Changes to a nanobody modelled against cytochrome b562

The target, cytochrome b562 from an unclassified Marinomonas: MKRFFATCVCLISTTAFAQGSCEETNLYQYMEDLKTELKSFSFEVKKGDLAQAGTRIDLMKSLLSQSRDEEPFLFREKGLEGEELTLRQSQYQKGIDRLIGQFEKIESAIEKNDAAQVKALLSDVGKSRKKGHRAFNGDC

The starting binder, a nanobody: QVQLQESGGGLVQAGGSLRLSCAASGSTISGATVGWYRQAPGKQREFVAISTKHGIAYAGSVKGRFTISRDNAKNTVYLQMNSLEPEDTAVYYCNVFVGYRNYWGQGTQVTVSA

Structure prediction before any mutation:
């Protein structure tokens, strides 16, 4: 990571240090925010508000990118260290990157006015989030 | 690489206004997703406002009171904050999302007294 003013923000992301349950983590909050934004997005697509839907996608991609920098609570709960932690963190980050890619496909489908494709891709996002939650968030 | 410098924070009475600025360097903000987030003591960082190539969105708690804007020629993002409430007290952070990376400023303190 490049050291400059943005590093100060990484320190703020570590406020999750102060908690002892998964519901108190930044990652939990990002996933709850993402769920809220997905609901708003679905409504905006239904209304045909493509500008607002596109804005929502951009926000959700940024939230996912912020989530990428977090360590899932499950890794700490299981006491993962060393090479195992590094591997699991990399797998988590690749899962986030795939989700971002799915949102980019949805954005393209919106631009093409392909409502059936938007619906199918949103279903895929839902499945991916459920799988990711089970794989990386445990009983959270 | 991308560097962000916030300014314009301070102490203001409830009902007052402040304008935050965020000067970016190291990359243009033209075409980038830019935003404002805030963090009160003991709370998680929360979304405030975002400006993207598609439009602008706000957190429900600030909608109608806060306005995000940008000046691409000056490479600067703004947050106009009106009708400030004590609950708006936080450190405010500028964010630029470009190239799948988030860049953050150091933050500027906003304190709203009753």
């Amino acid at each position: 990571m490049k050291r400059f003013f943005a590093t100060c923000v990484c320190l703020i992301s570590t406020t999750a240090f102060a908690q002892g349950s998964c519901e108190e983590t930044n990652l939990y909050q990002y996933m709850e925010d993402l769920k809220t934004e997905l609901k708003s997005f679905s409504f905006e697509v239904k209304k045909g508000d493509l500008a607002q839907a596109g804005t929502r996608i951009d926000l959700m991609k940024s939230l996912l990118s912020q989530s990428r920098d977090e360590e899932p609570f499950l890794f700490r709960e299981k006491g993962l260290e060393g090479e195992e932690l590094t591997l699991r963190q990399s797998q988590y980050q690749k899962g986030i990157d795939r989700l971002i890619g799915q949102f980019e496909k949805i954005e393209s489908a919106i631009e093409k006015n392909d409502a059936a494709q938007v619906k199918a891709l949103l279903s895929d996002v839902g499945k991916s989030r459920k799988k990711g939650h089970r794989a990386f968030n445990g009983d959270c | 690489q991308v560097q962000l410098q916030e300014s314009g924070g301070g102490l203001v009475q409830a009902g007052g206004s402040l304008r935050l600025s965020c000067a970016a360097s190291g990359s243009t903000i033209s075409g980038a997703t830019v935003g404002w987030y805030r963090q009160a003591p003991g709370k998680q960082r929360e979304f405030v406002a975002i400006s993207t190539k598609h439009g602008i969105a706000y957190a429900g708690s600030v909608k109608g009171r806060f306005t995000i804007s940008r000046d691409n020629a000056k490479n600067t993002v703004y947050l106009q904050m009106n009708s400030l409430e004590p609950e708006d007290t936080a450190v405010y952070y500028c964010n630029v999302f470009v190239g799948y990376r988030n860049y953050w400023g150091q933050g500027t303190q906003v304190t709203v007294s009753a």

The site was almost entirely helical. It centred on target residues G54 to Q66, with I100 to E111 on one side and E24 to Q29 on the other. The binder's CDR2 loop lay against target G54, T55, D58, L59 and E107, while CDR3 met K61, S62, S65, Q66 and E104. Framework residues added contacts with target L59, Q66 and the region around Q29.

All structures and binding effects here were computed, not measured, and may be mistaken. Residues are numbered sequentially along each chain, without an antibody numbering scheme. Each step changed the template, meaning the best binder up to that point, and was compared with it.

1. Changing I to Y at position 50 and T to G at position 52, both in CDR2, was predicted to be severely damaging. Y50 kept the packing on target L59 and also reached D58, but G52 lacked the hydroxyl with which threonine had hydrogen-bonded to D58. Binder G55 also lost its backbone bond to target T55. New backbone bonds from the loop to D58 apparently did not compensate.

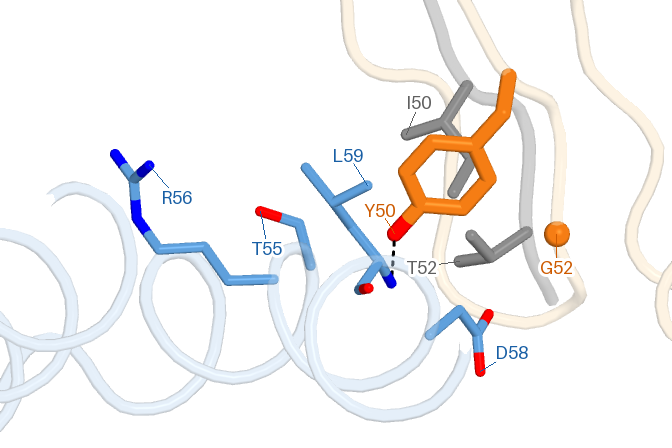
I to Y at 50 and T to G at 52 near target T55, R56, D58 and L59, with old side chains gray, new ones orange and target residues blue. Dashes in these pictures mark polar contacts in a single prediction; the text follows the consensus of the predictions, so the two can differ.

2. With K to H at position 53 in CDR2 and R to G at position 101 in CDR3, predicted binding was much weaker. Both original residues had only brushed the target, although binder N102 now lost a hydrogen bond to target S62. The contacts explained little, but removing two positive charges may have been unfavorable against an acidic surface.

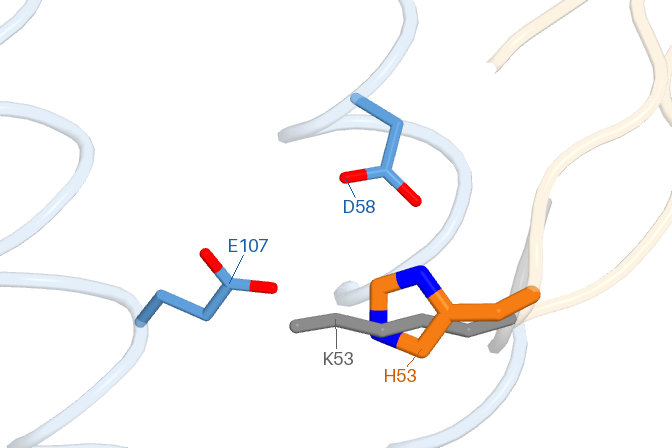
K to H at 53, with target D58 and E107.

3. The pairing of I to F at position 50 with G to Y at position 55 was predicted to be damaging. F50 still rested on target L59, but the binder shifted, and Y55 lay against target Y30, S62, L63 and Q66. Binder Q44, F47 and T52 lost contacts, suggesting that the added rings did not fit the original arrangement.

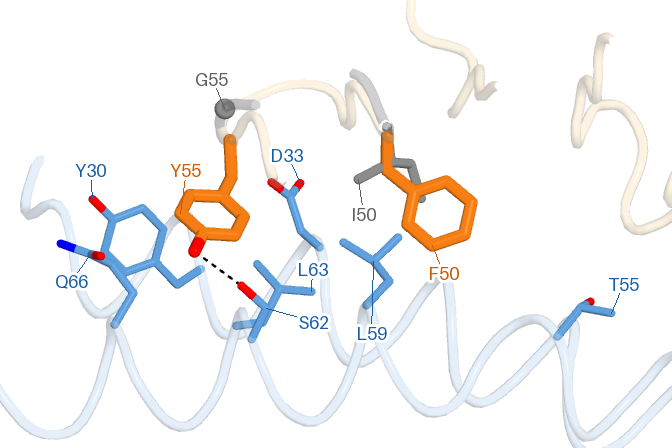
G to Y at 55 and I to F at 50, with the old binder laid onto the new pose near target Y30, L59, S62, L63 and Q66.

4. Predicted binding was far weaker after H to I at position 54 and I to P at position 56. I54 still packed on target G54 and T55 but could not make histidine's hydrogen bonds to D58 and E107. P56 had no lasting contact, and binder T52 and G55 lost their hydrogen bonds. Either the missing imidazole or proline's constraint on the loop could have been responsible.

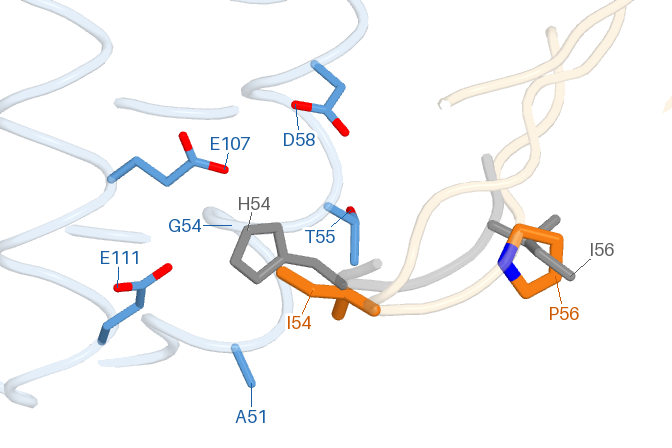
H to I at 54 and I to P at 56, with target G54, T55, D58 and E107.

5. T to H at position 33 in CDR1, combined with R to Q at position 101, was predicted to be highly damaging. H33 packed on target D58, which threonine had only grazed, while Q101 gave up arginine's marginal contact with target S65. These contacts did not account for the result, though it shared the loss of R101 with step 2.

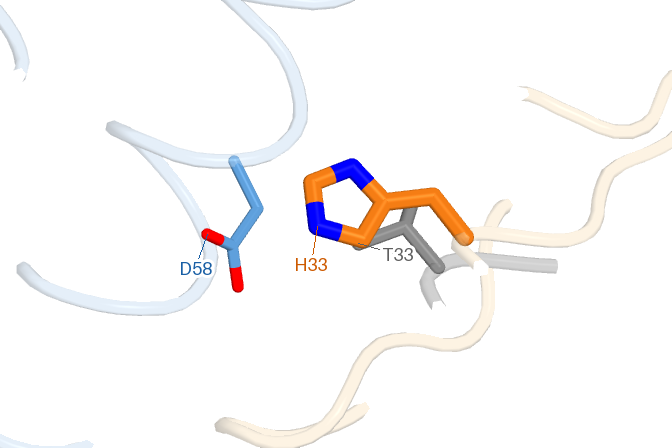
T to H at 33, with target D58.

6. In CDR3, Y to R at position 100 and N to Q at position 102 were predicted to be tolerated, with binding about unchanged. R100 kept the backbone bond to target S65, packed on target I100 and replaced tyrosine's hydrogen bond to E104 with a salt bridge. The longer Q102 lost asparagine's bonds to target S62 and S65. A gain and a loss may have cancelled, and the template was retained.

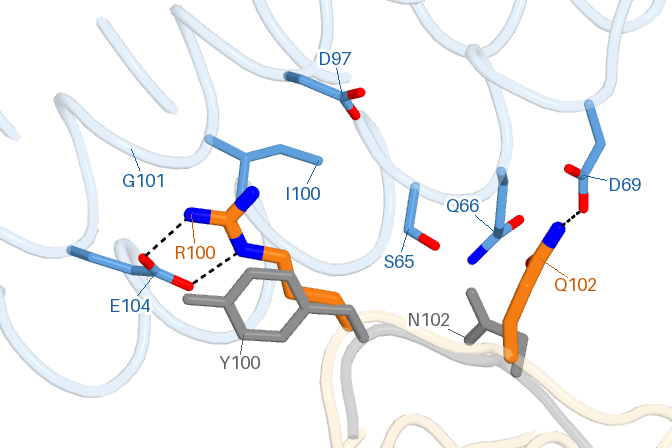
Y to R at 100 and N to Q at 102, with target S65, Q66, I100 and E104.

7. In CDR2, I to T at position 56 and A to L at position 57 were predicted to be advantageous. T56 remained peripheral, but L57 reached target R56 and L59, where alanine had made almost no contact. The binder shifted, and its N102 gained a bond to the backbone of target S62. Leucine's larger nonpolar surface was a plausible cause, though neither change was tested alone. Both entered the template.

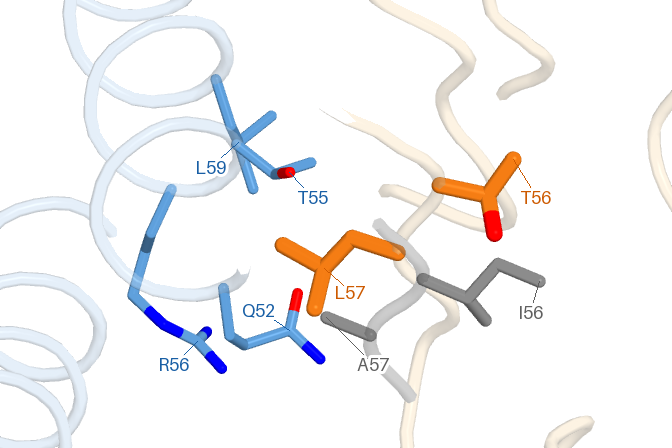
A to L at 57 and I to T at 56, with target Q52, T55, R56 and L59.

8. T to V at position 52 together with H to I at position 54 gave much weaker predicted binding. Valine is about the size of threonine and packed on target T55 and D58, but it could not hydrogen-bond to D58. I54 retained only the contact with target G54, and binder G55 lost its backbone bond. The carboxylate of D58 was probably poorly served by two hydrocarbon neighbors.

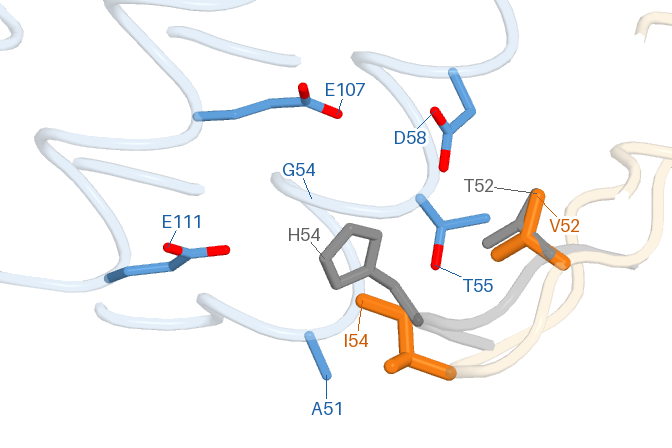
H to I at 54 and T to V at 52, with target G54, T55, D58 and E107.

9. The single change of G to A at position 55 was predicted to be severely damaging. Glycine had bonded through its backbone to target T55, whereas the alanine variant could not be placed reliably on the target. That one methyl group mattered so much suggested a tight space, or a turn requiring backbone angles suited to glycine.

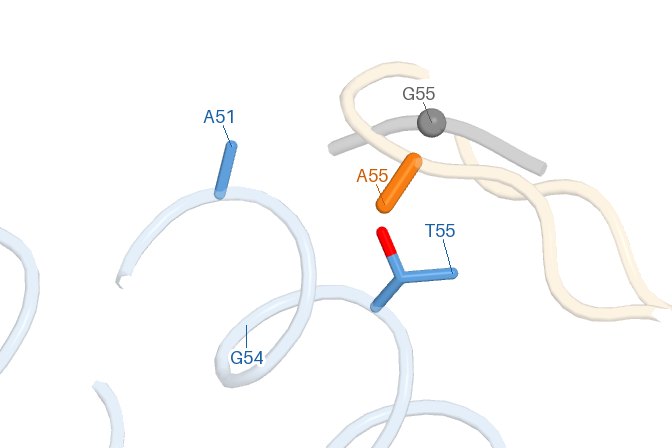
G to A at 55, laid onto the template's pose beside target A51, G54 and T55.

10. With L to F at position 57 and Y to M at position 100, predicted binding was far weaker. No dependable binding arrangement emerged, so the new contacts were unknown. The rigid ring may have fitted poorly by target R56 and L59, and methionine lacked tyrosine's hydroxyl for bonding to target E104.

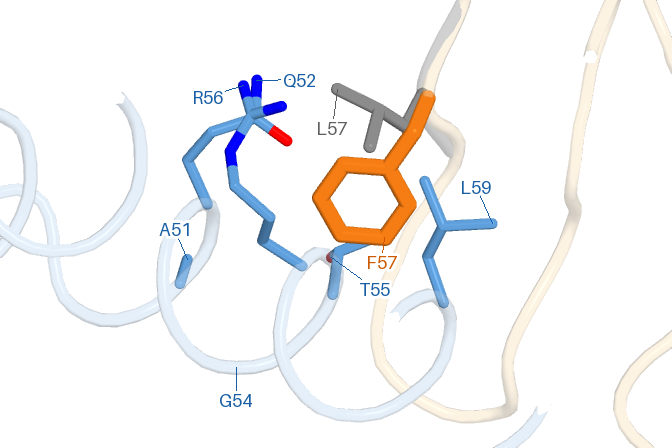
L to F at 57, laid onto the template's pose near target T55, R56 and L59.

11. Made alone, Y to R at position 100 was predicted to be advantageous. Arginine preserved the backbone bond to target S65 and the packing on target I100, while forming a salt bridge with E104. Its long chain and charged tip appeared to suit this neighboring nonpolar and acidic pair. Binder K53 also gained a salt bridge to target E111, and binder H54 traded its bond to D58 for contacts with E107 and E111. R100 joined the template.

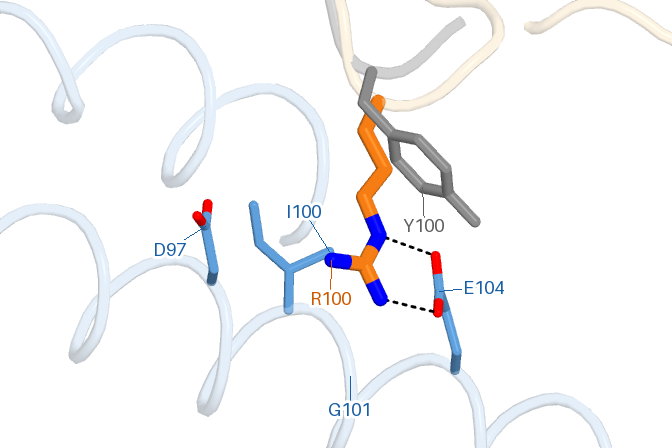
Y to R at 100, with target D97, I100, G101 and E104.

12. Predicted binding was weaker with G to R at position 55 and R to G at position 100. In a shifted pose, R55 formed a salt bridge with target E37 but sat close to the like charge of target R56. G100 made no lasting contact, and binder Q44, F47 and T52 lost interactions. The new charge pair apparently could not offset these losses.

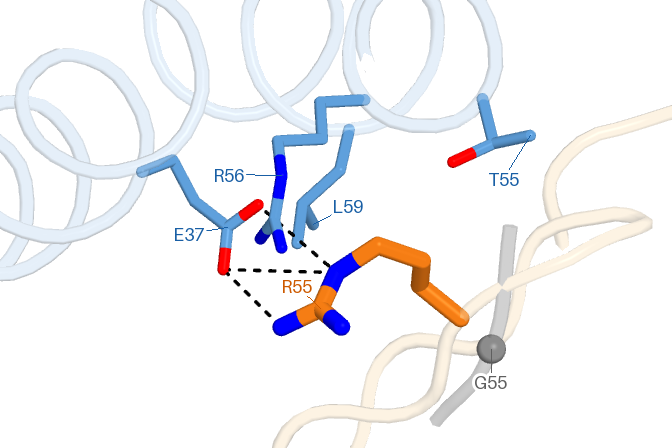
G to R at 55, with the old binder laid onto the new pose near target E37, T55, R56 and L59.

13. T to I at position 52 and N to G at position 102 were predicted to be very damaging. The original residues had hydrogen-bonded to target D58 and to target S62 and S65, respectively, but neither replacement stayed in contact. The binder moved, and its K53 lost the salt bridge to target E111. Removing polar anchors from both loops probably unsettled the pose.

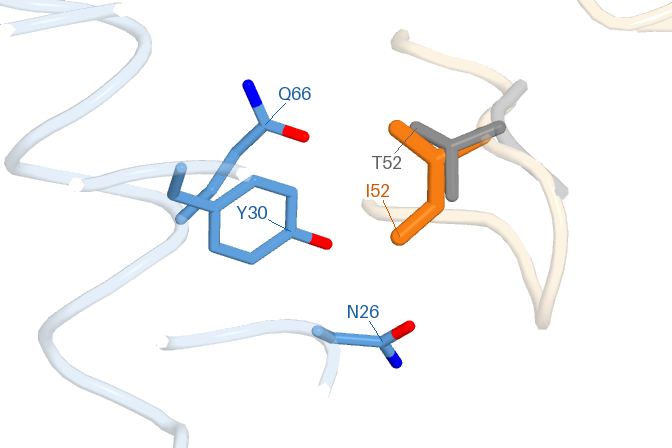
T to I at 52, with the old binder laid onto the new pose near target N26, Y30 and Q66.

14. Changing L to H at position 57 and R to K at position 100 left predicted binding much weaker. H57 exchanged packing on target R56 for a hydrogen bond to E37, and binder G55 lost its backbone bond. K100 kept a positive charge but lost the contacts with target I100 and E104. Charge alone seemed unable to reproduce arginine's interactions, although the cost could not be divided between the changes.

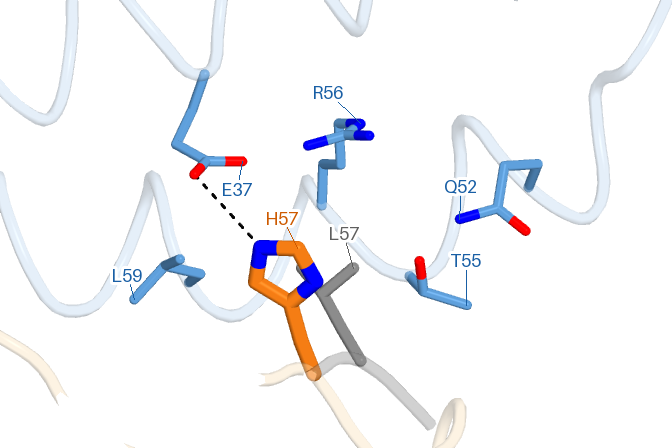
L to H at 57, with target E37, T55, R56 and L59.

15. R to N at position 100 was predicted to be damaging. Asparagine kept the backbone bond to target S65 and hydrogen-bonded to E104, but the salt bridge and the packing on target I100 disappeared. A short, neutral side chain seemed to do only part of arginine's job.

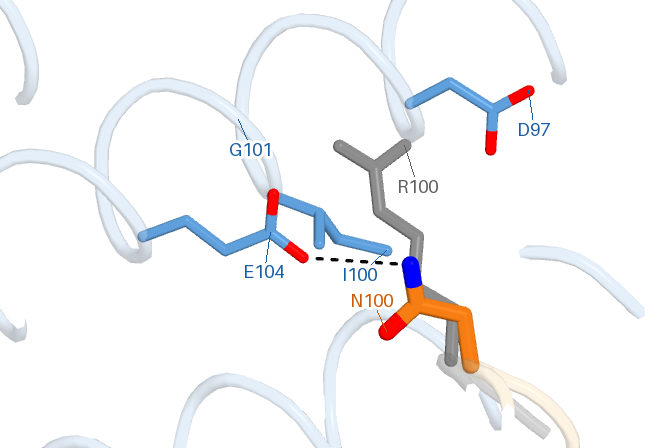
R to N at 100, with target D97, I100, G101 and E104.

16. After T to R at position 52, predicted binding was far weaker. R52 formed salt bridges with target D58 and E107, but binder H54 lost its packing on target G54 and T55 and its bond to E107. The long side chain probably displaced its neighbor, so that even well-matched charges came at a net cost.

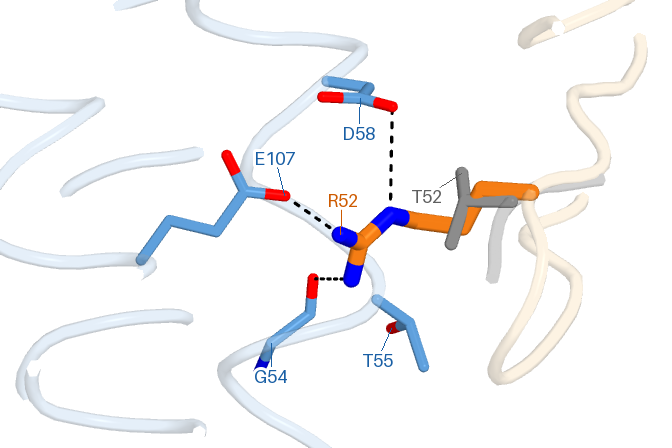
T to R at 52, with target G54, T55, D58 and E107.

17. R to V at position 100 gave weaker predicted binding. Valine retained only the backbone bond to target S65. It was uncharged and apparently too short to reach target I100, which supported the view that arginine contributed both reach and a partner for E104.

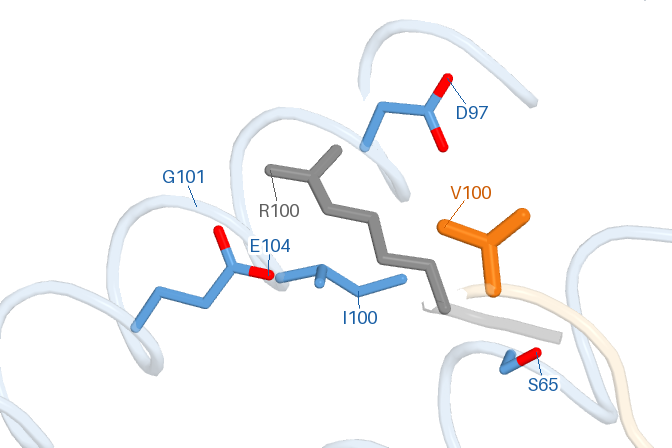
R to V at 100, with target S65, I100 and E104.

18. H to F at position 54 and V to R at position 98, in CDR3, were predicted to be advantageous. F54 gave up histidine's bond to target E107 but kept its packing and extended it to I110. Binder T33 took over from T52 in bonding to target D58, while binder Y37 lost its bond to Q66. A flat ring may have suited this patch better than branched isoleucine. Position 98 made no lasting contact before or after, though its new charge could have helped at a distance. Both changes were kept, with their shares unresolved.

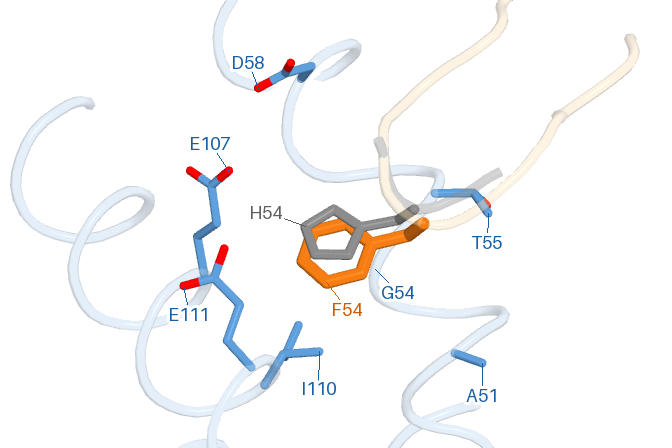
H to F at 54, with target G54, T55, E107, I110 and E111.

The design from step 18 was the best overall, with a confidently modelled interface and much stronger predicted binding than the start. It carried the new residues F54, T56, L57, R98 and R100.

The final sequence: QVQLQESGGGLVQAGGSLRLSCAASGSTISGATVGWYRQAPGKQREFVAISTKFGTLYAGSVKGRFTISRDNAKNTVYLQMNSLEPEDTAVYYCNVFRGRRNYWGQGTQVTVSA

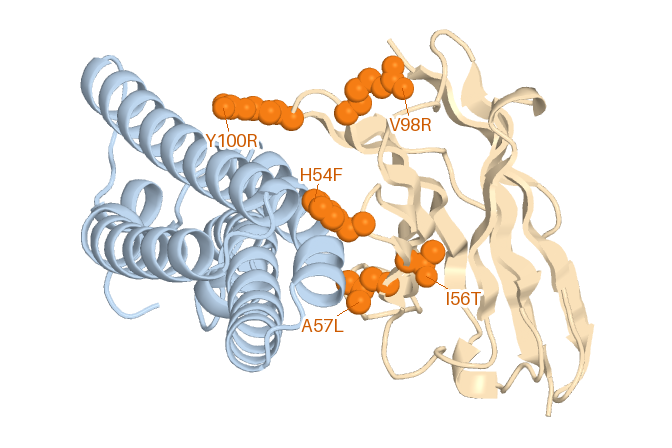
The whole final complex, with the target pale blue, the binder pale orange and the changed side chains as orange spheres.

The predictions favored a binder that combined close packing with well-placed positive charge. The clearest preferences were glycine at position 55 and arginine at position 100, spanning target I100 and E104. In CDR2, the best design had an aromatic ring at 54 over target G54, T55 and I110, leucine at 57 against target R56, and lysine at 53 beside target E107 and E111, although none of these was tested in isolation.

The predictions also favored small polar partners for target D58 and S62, supplied by threonine at 33 or 52 and asparagine at 102. Binder F47 and I50 covered target L59, and binder F97 lay across D58, K61 and S62. The changes to avoid were any side chain at 55, replacement of T52 and shorter residues at 100, with less direct evidence against isoleucine at 54 and the loss of R101. An added salt bridge was not favored when it came at the expense of neighboring contacts.